# Designing a nanobody against a Pseudomonas recombinase family protein

The target is a recombinase family protein from Pseudomonas, and the sequence here may represent just one domain of it.

Target sequence: MATYGYVLLSNNLDSNFLQLRDIGKPDRWFLEKASSRSISILKRPKFLEVRKALGRGDTFVVGATDLLSTNPKELLQALQSLRRKGVTVVVARAPFTLASTHGKAYMALLRAVVAMQVRLQRLQW

Starting nanobody sequence: QLQLVESGGGLVQAGGSMRLSCAASRNIGTDIVGWHRQAPGKQRELVAKIAGDDTSYADSVKGRFTISRDNTKNTVYLQMNSLKVEDTAVYYCAALSLADVRRYWGQGTQVTVSS

Backbone model:
Amino acid sequence: MATYGYVLLSNNLDSNFLQLRDIGKPDRWFLEKASSRSISILKRPKFLEVRKALGRGDTFVVGATDLLSTNPKELLQALQSLRRKGVTVVVARAPFTLASTHGKAYMALLRAVVAMQVRLQRLQW
Amino acid sequence: QLQLVESGGGLVQAGGSMRLSCAASRNIGTDIVGWHRQAPGKQRELVAKIAGDDTSYADSVKGRFTISRDNTKNTVYLQMNSLKVEDTAVYYCAALSLADVRRYWGQGTQVTVSS
Repeated sequence: MATYGYVLLSNNLDSNFLQLRDIGKPDRWFLEKASSRSISILKRPKFLEVRKALGRGDTFVVGATDLLSTNPKELLQALQSLRRKGVTVVVARAPFTLASTHGKAYMALLRAVVAMQVRLQRLQW
Repeated sequence: QLQLVESGGGLVQAGGSMRLSCAASRNIGTDIVGWHRQAPGKQRELVAKIAGDDTSYADSVKGRFTISRDNTKNTVYLQMNSLKVEDTAVYYCAALSLADVRRYWGQGTQVTVSS
């Protein structure tokens, strides 16, 4: 089974180095352009590419979840799409996996935040 | 385990052009490679970066400088056009190696732009 590392490139050299250090030595690297930070994670070319390459039993590694998205709904969608493929998701800086006790708590909190946002939007209409 | 050697620096008139080379001791086509510069009394700043096909530039050099790579020669270039006196600095090549997850620096090459 393969380990794929995802990096969101930055014009800050220290950020790039820290991501590489945190992730370690994956079997393949996917380096997302710095300009893709402004695009939804679900439309980022390298994220789509790595998700297509990942299969059941493979591992996806990212330094921190905010490198994927700071939008709770988009982040949840991205993380769930990987889990539904049977992919192990590692958040390297912490570290934790989404399947761990900490990861399960993280996902539950994220789901609760998204549910609140959706409820508030529906009450406006 | 990676050596970087810069070359191509020197004295050039304002408005002129110069190409810097960063020769690597091994293939660096998958690494993140950048050119940095440090003027006297100033902090080192990133000038240009290349990672795969992605390139980026500092605002101060955008449109004048071009970073490129020749993987057959293990060399990264910085083409500097329309040089200004304020481009005077020591230019350093740096690589973030994906193979061993380390940062490497060259020794630097002096670029002096005279009016």

The site on the target combines helical residues (L13, D14, N16, F17, L20 and R21), strand residues (W29 and L31) and loop residues (L9, S10, N11, G24, K25 and K33). Numbering runs sequentially along each chain and follows no antibody scheme. All structures and binding effects described here are predictions, not measurements.

Each step makes one change to the nanobody, or binder, and compares it with the baseline, the best design so far. CDR1, CDR2 and CDR3 are the binder's three variable loops.

1. Does binding survive D to Y at position 54 intact? No, it is predicted to weaken greatly. In the starting design, this CDR2 aspartate lies against target K33, placing a negative side chain beside a positive one. Tyrosine removes the charge and adds a bulky ring, and the variant cannot be placed on the target with confidence. Either difference could be responsible, and D54 stays.

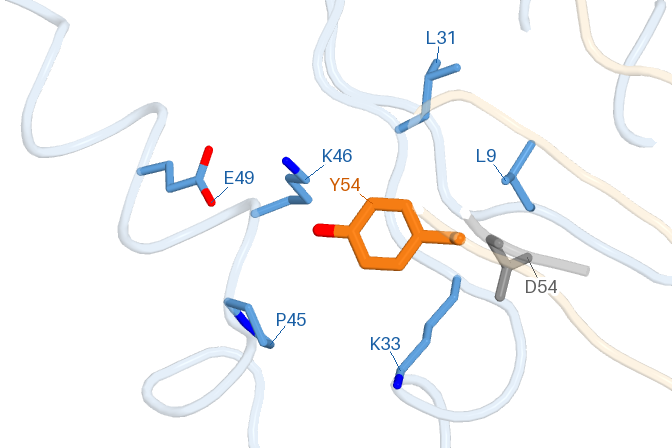
D to Y at position 54, with the old side chain in gray, the new one in orange, and target L9, L31, K33, P45, K46 and E49 in blue. Each close-up shows one of several predicted models, with close polar atoms joined by dashes; the discussion ignores those that don't recur across predictions.

2. Is D to T at position 54 favourable or unfavourable for binding? Strongly unfavourable, according to the prediction. Threonine is close to aspartate in size, but it is neutral and branches next to the backbone. No reliable complex emerges, which suggests that a compact polar group is not enough to replace the aspartate beside target K33. The change is dropped.

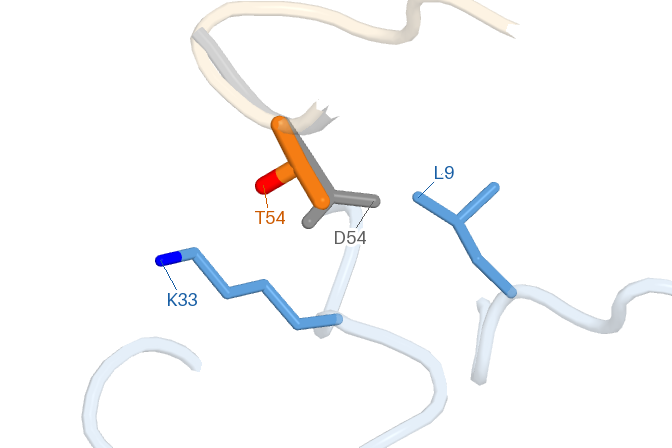
D to T at position 54, overlaid on the earlier design's pose, with target L9 and K33.

3. What is the binding consequence of D to S at position 54? Greatly reduced binding is predicted. Serine is small and unbranched, so crowding near target K33 is an unlikely cause, yet the binder's placement is again uncertain. These three replacements all remove the carboxylate, which points to a need for its charge or its hydrogen-bonding geometry. The starting design remains the baseline.

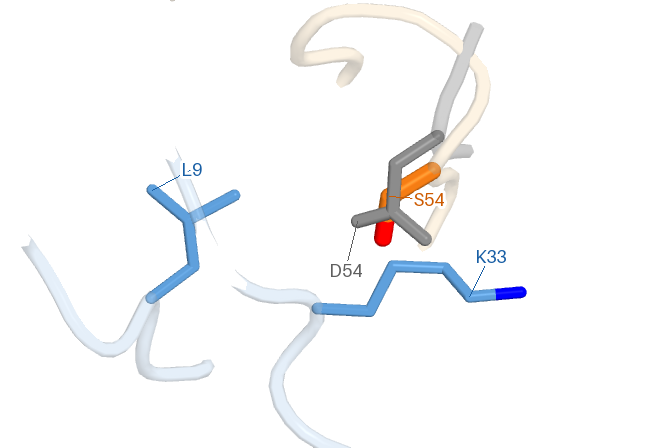
D to S at position 54, shown with target L9 and K33.

4. Does A to Y at position 51 sacrifice binding strength? No, predicted strength improves. The CDR2 alanine rests against target L9, whereas the tyrosine meets target L31 on a strand. Binder I32 also loses its contact with target L9. An aromatic ring offers a leucine much more nonpolar surface than a methyl group does, and this plausibly outweighs what is given up. Y51 enters the baseline.

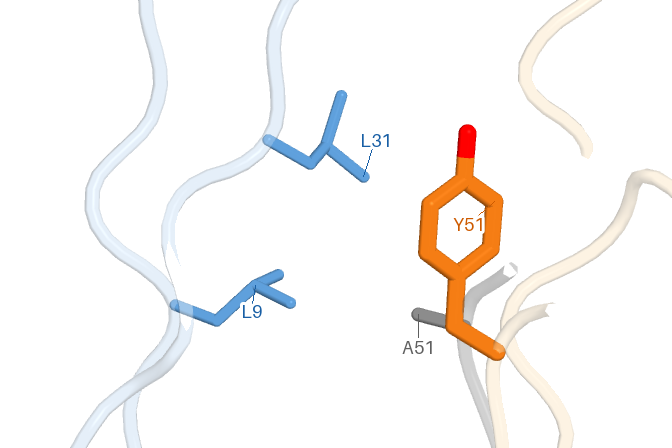
A to Y at position 51, shown with target L9 and L31.

5. What is the expected binding outcome of L to F at position 96? Probably much diminished binding. This CDR3 leucine nestles among target L13, N16, F17 and L20, along one face of a helix. Phenylalanine is also hydrophobic, but it is larger and flatter, and the variant has no trustworthy bound arrangement. The ring may not fit the space that leucine fills, and the baseline keeps L96.

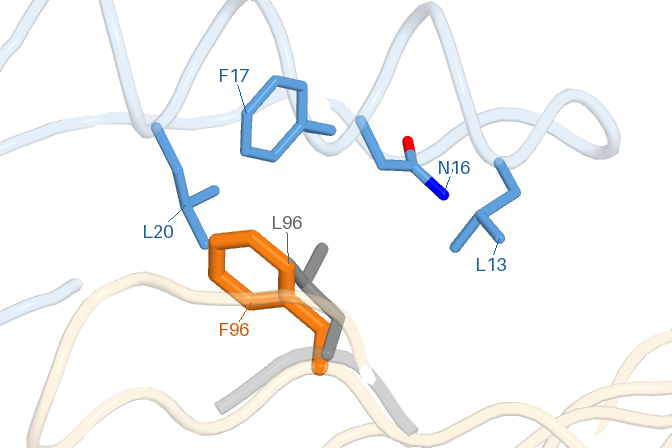
L to F at position 96, overlaid on the earlier design's pose, with target L13, N16, F17 and L20.

6. True or false: with L to R at position 96, the nanobody binds less tightly than the baseline does? True, it is predicted to bind far less tightly. Arginine brings a long, charged side chain to a position facing target L13, F17 and L20, where shedding its surrounding water would probably be costly. Its own contacts cannot be assigned reliably, and the change is discarded.

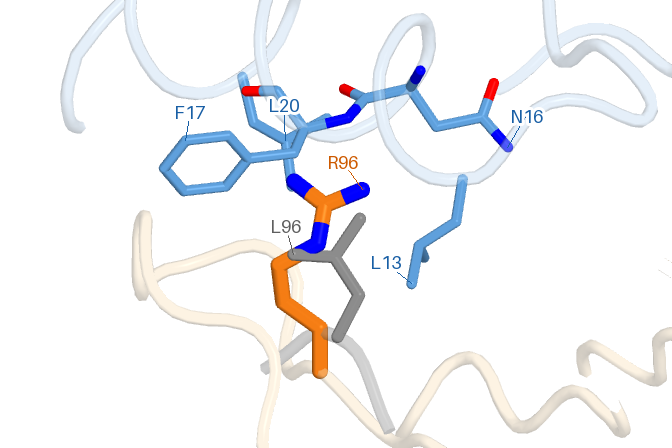
L to R at position 96, superimposed on the earlier design's pose, with target L13, N16, F17 and L20.

7. Does binding survive R to D at position 102 intact? Yes, and it is predicted to improve. The CDR3 arginine has no consistent partner on the target, and the aspartate only grazes target F17. Nearby, binder V101 picks up a contact with target K25, while binder L98 loses one with target W29. These shifts do not clearly explain the gain. One possibility is that a more negative loop suits a site bearing target R21 and K25. D102 joins Y51 in the baseline.

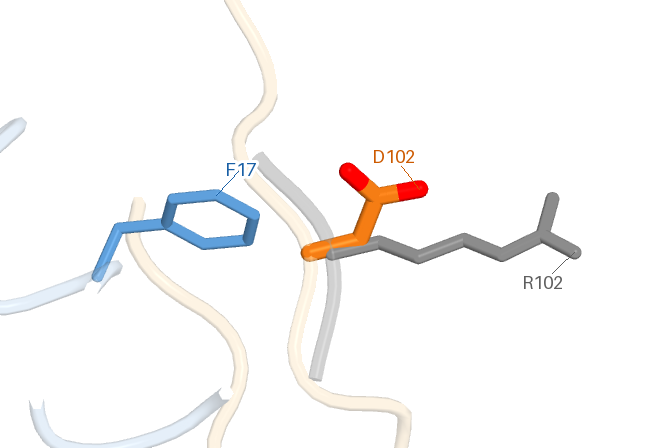
R to D at position 102, shown with target F17.

8. Is L to D at position 96 favourable or unfavourable for binding? Unfavourable, as modelled. Leucine reaches target L13, N16, F17 and L20, but aspartate retains only F17. Binder W105, in the framework, also comes away from target L13, although binder L98 regains target W29. A short, charged side chain seems to cover this largely nonpolar helix face poorly, and the change is not kept.

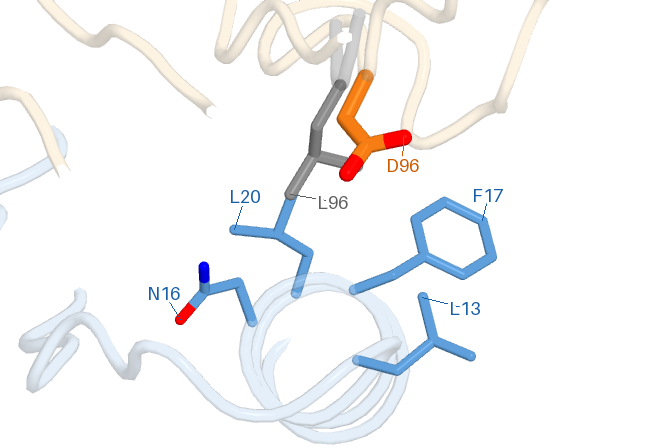
L to D at position 96, shown with target L13, N16, F17 and L20.

9. What does L to I at position 96 mean for binding to the target? Sharply reduced binding is predicted. Isoleucine touches the same target residues as leucine: L13, N16, F17 and L20. As with aspartate, binder W105 loses target L13 and binder L98 gains target W29, so the contacts do not explain why this loss is larger. Moving the branch closer to the backbone may strain the loop or spoil the close fit. L96 stays.

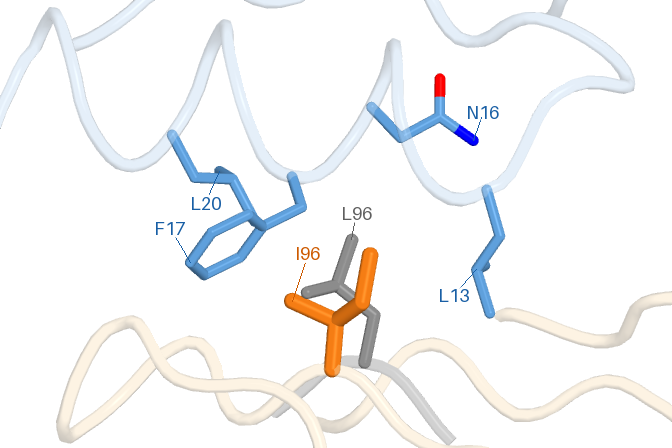
L to I at position 96, alongside target L13, N16, F17 and L20.

10. Does L to W at position 96 sacrifice binding strength? Yes, a great deal of predicted strength is lost. The leucine's seat on the target helix gives way to a complex too uncertain to interpret. Tryptophan's rigid double ring is probably too large for the space among target L13, N16, F17 and L20, in keeping with the phenylalanine result. The baseline is unchanged.

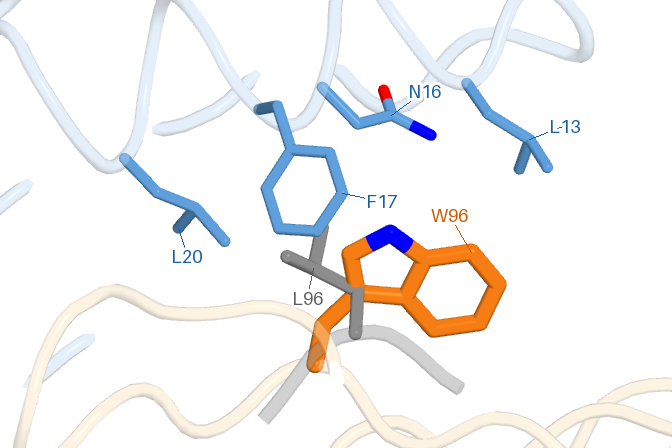
L to W at position 96, shown with target L13, N16, F17 and L20.

11. What binding outcome is expected from L to M at position 96? Probably far weaker binding. Methionine is nonpolar, flexible and similar to leucine in volume, yet it yields no dependable fit against the target helix. Every hydrophobic replacement tried here fares worse than aspartate, so hydrophobicity alone cannot account for the preference. Leucine's particular shape appears to matter, and it is retained.

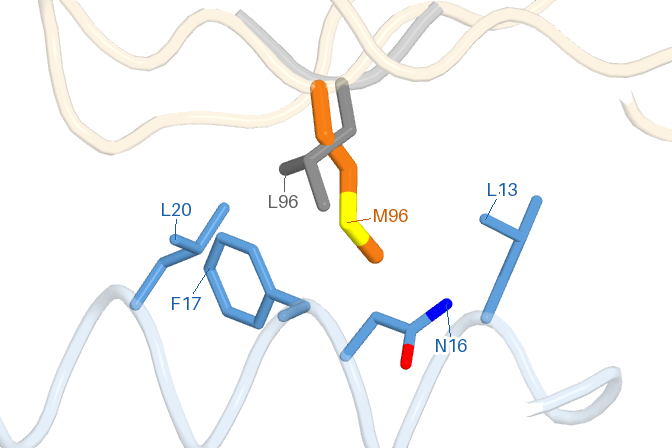
L to M at position 96, alongside target L13, N16, F17 and L20.

12. True or false: D to S at position 100 gives looser binding than the baseline? True, the computed binding is weaker. Both side chains at this CDR3 position make only glancing contact with target K25. With serine, binder V101 loses its contact with that lysine, while binder L98 gains target W29. The aspartate may attract the lysine even without close packing, since charges act over a distance. D100 stays.

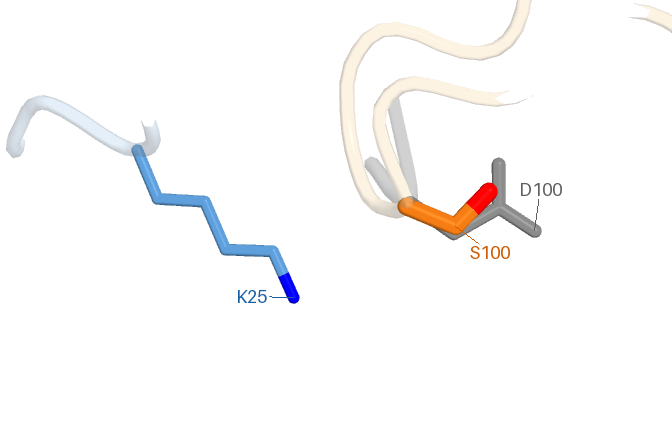
D to S at position 100, shown with target K25.

13. Does binding survive L to Y at position 98 intact? No, it weakens severely in the prediction. In the baseline, this CDR3 leucine bridges target L20 on the helix and target L31 on a strand. With tyrosine, the way the binder sits is unresolved. A longer, rigid side chain with a polar tip may be hard to accommodate between those leucines, and the change is set aside.

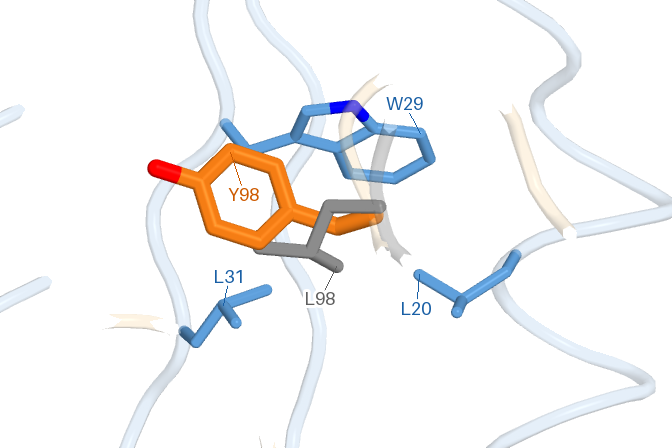
L to Y at position 98, shown with target L20, W29 and L31.

14. Is V to T at position 101 favourable or unfavourable for binding? It is predicted to be highly unfavourable. The CDR3 valine lies against target L20 and K25, whereas threonine keeps only L20. The two side chains have nearly the same shape, but threonine has a hydroxyl in place of a methyl group. The likely cost is a polar group facing the leucine and the hydrocarbon stem of the lysine. V101 is kept.

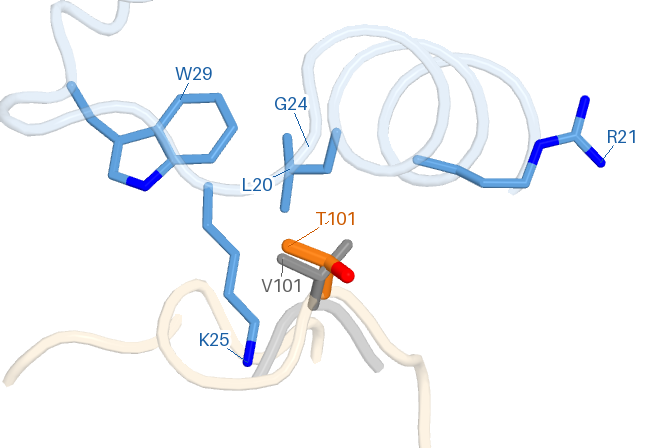
V to T at position 101, shown with target L20, R21, G24, K25 and W29.

15. What is the consequence for binding of L to W at position 98? Much reduced binding is expected. The leucine's contacts with target L20 and L31 have no clear counterpart, because the variant lacks a convincing bound position. Taken with the tyrosine result, this suggests that the junction of helix and strand has little room for a large aromatic group. L98 remains.

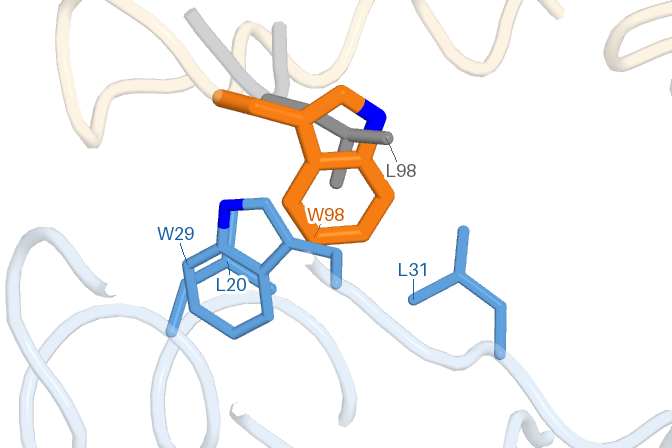
L to W at position 98, alongside target L20, W29 and L31.

16. Does D to K at position 54 sacrifice binding strength? Yes, predicted strength falls steeply. The change puts a positive charge where aspartate meets target K33, and no well-defined complex results. Repulsion between the lysines is plausible, but neutral replacements also do very badly, so loss of the aspartate is the simpler shared explanation. The baseline keeps D54.

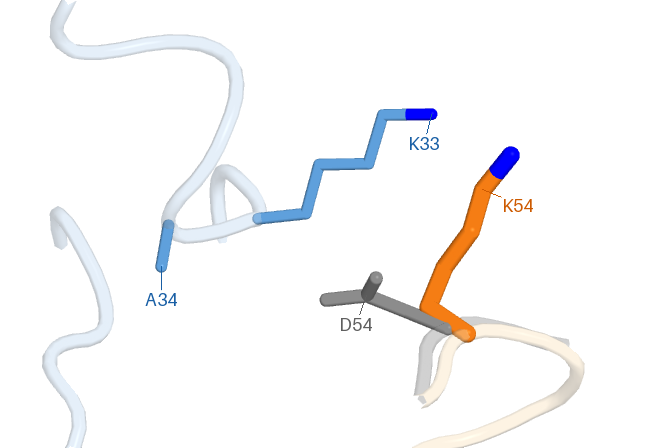
D to K at position 54, overlaid on the earlier design's pose, with target K33 and A34.

17. What is the expected binding outcome of S to T at position 56? Probably improved binding. The CDR2 serine forms a hydrogen bond with target N11, while threonine merely brushes that residue. Binder L98 regains target W29, but that also happens in several variants that fare worse, so the contacts leave the gain unexplained. Threonine's extra methyl group might help steady the local backbone. T56 is carried forward with Y51 and D102.

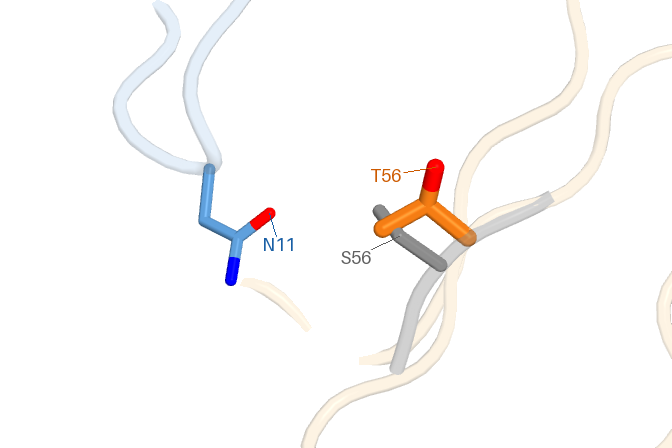
S to T at position 56, shown with target N11.

18. True or false: the variant with Y to A at position 51 binds less tightly than the baseline? True, its modelled binding is weaker. Restoring the original alanine trades tyrosine's contact with target L31 for a faint one with target L9, and binder L98 also loses target L31. This agrees with step 4 and suggests that the ring helps seat the binder against the strand. Y51 stays.

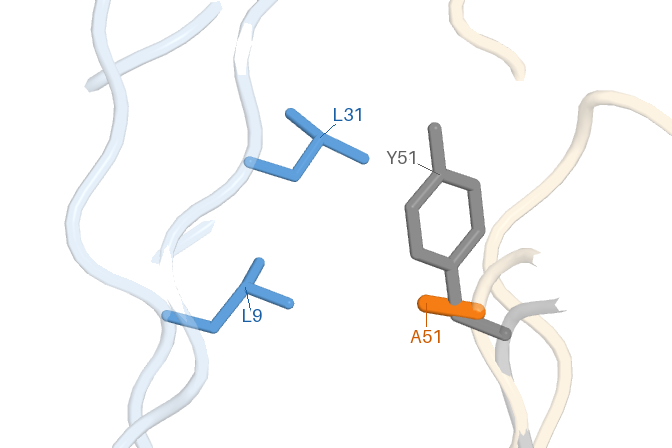
Y to A at position 51, shown with target L9 and L31.

19. Does binding survive R to F at position 103 intact? No, a large loss is predicted. This CDR3 arginine lies against target L13 and F17 and forms a salt bridge with target D14. Phenylalanine could in principle supply nonpolar contact, but it cannot pair with the charge, and the variant has no credible placement on the target. The missing salt bridge is a likely cause, though shape may also contribute. R103 is retained.

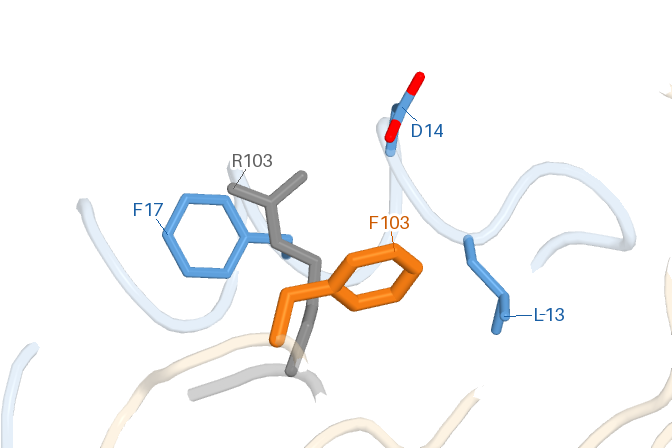
R to F at position 103, shown with target L13, D14 and F17.

The best design overall is the baseline established in step 17. It carries A to Y at position 51, S to T at position 56 and R to D at position 102. Its predicted binding is far better than that of the starting design, and its interface is modelled with moderate confidence.

Final nanobody sequence: QLQLVESGGGLVQAGGSMRLSCAASRNIGTDIVGWHRQAPGKQRELVAKIYGDDTTYADSVKGRFTISRDNTKNTVYLQMNSLKVEDTAVYYCAALSLADVDRYWGQGTQVTVSS

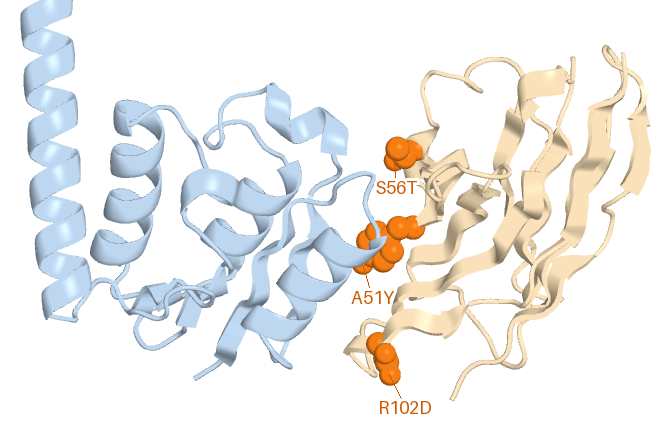
The whole final complex, with the target in pale blue, the binder in pale orange and the side chains that differ from the start as orange spheres.

Against this target, the predictions favour a CDR3 with closely fitted aliphatic side chains. In the final model, binder L96 sits among target L13, N16, F17 and L20, binder L98 spans target L20, W29 and L31, and binder V101 meets target L20, R21 and K25. Added bulk is rewarded at position 51 in CDR2, where tyrosine reaches target L31. Binder I32, L46, K49 and W105 contact target L31, N11, the S10 backbone and L13 respectively, but their side-chain preferences are untested.

Around this nonpolar centre, the predictions favour complementary charge: binder R103 for target D14, binder D54 beside target K33, and binder D100 near target K25. They also prefer aspartate to arginine at position 102 and threonine to serine at position 56, although neither makes much direct contact.

The changes to avoid, on the same computed evidence, are large aromatics at position 98, a polar substitute for V101, trimming Y51 to alanine, and removing the charge at position 54, 100 or 103. Binder L96 is best left alone, since even isoleucine and methionine, usually considered conservative replacements, bring large predicted losses.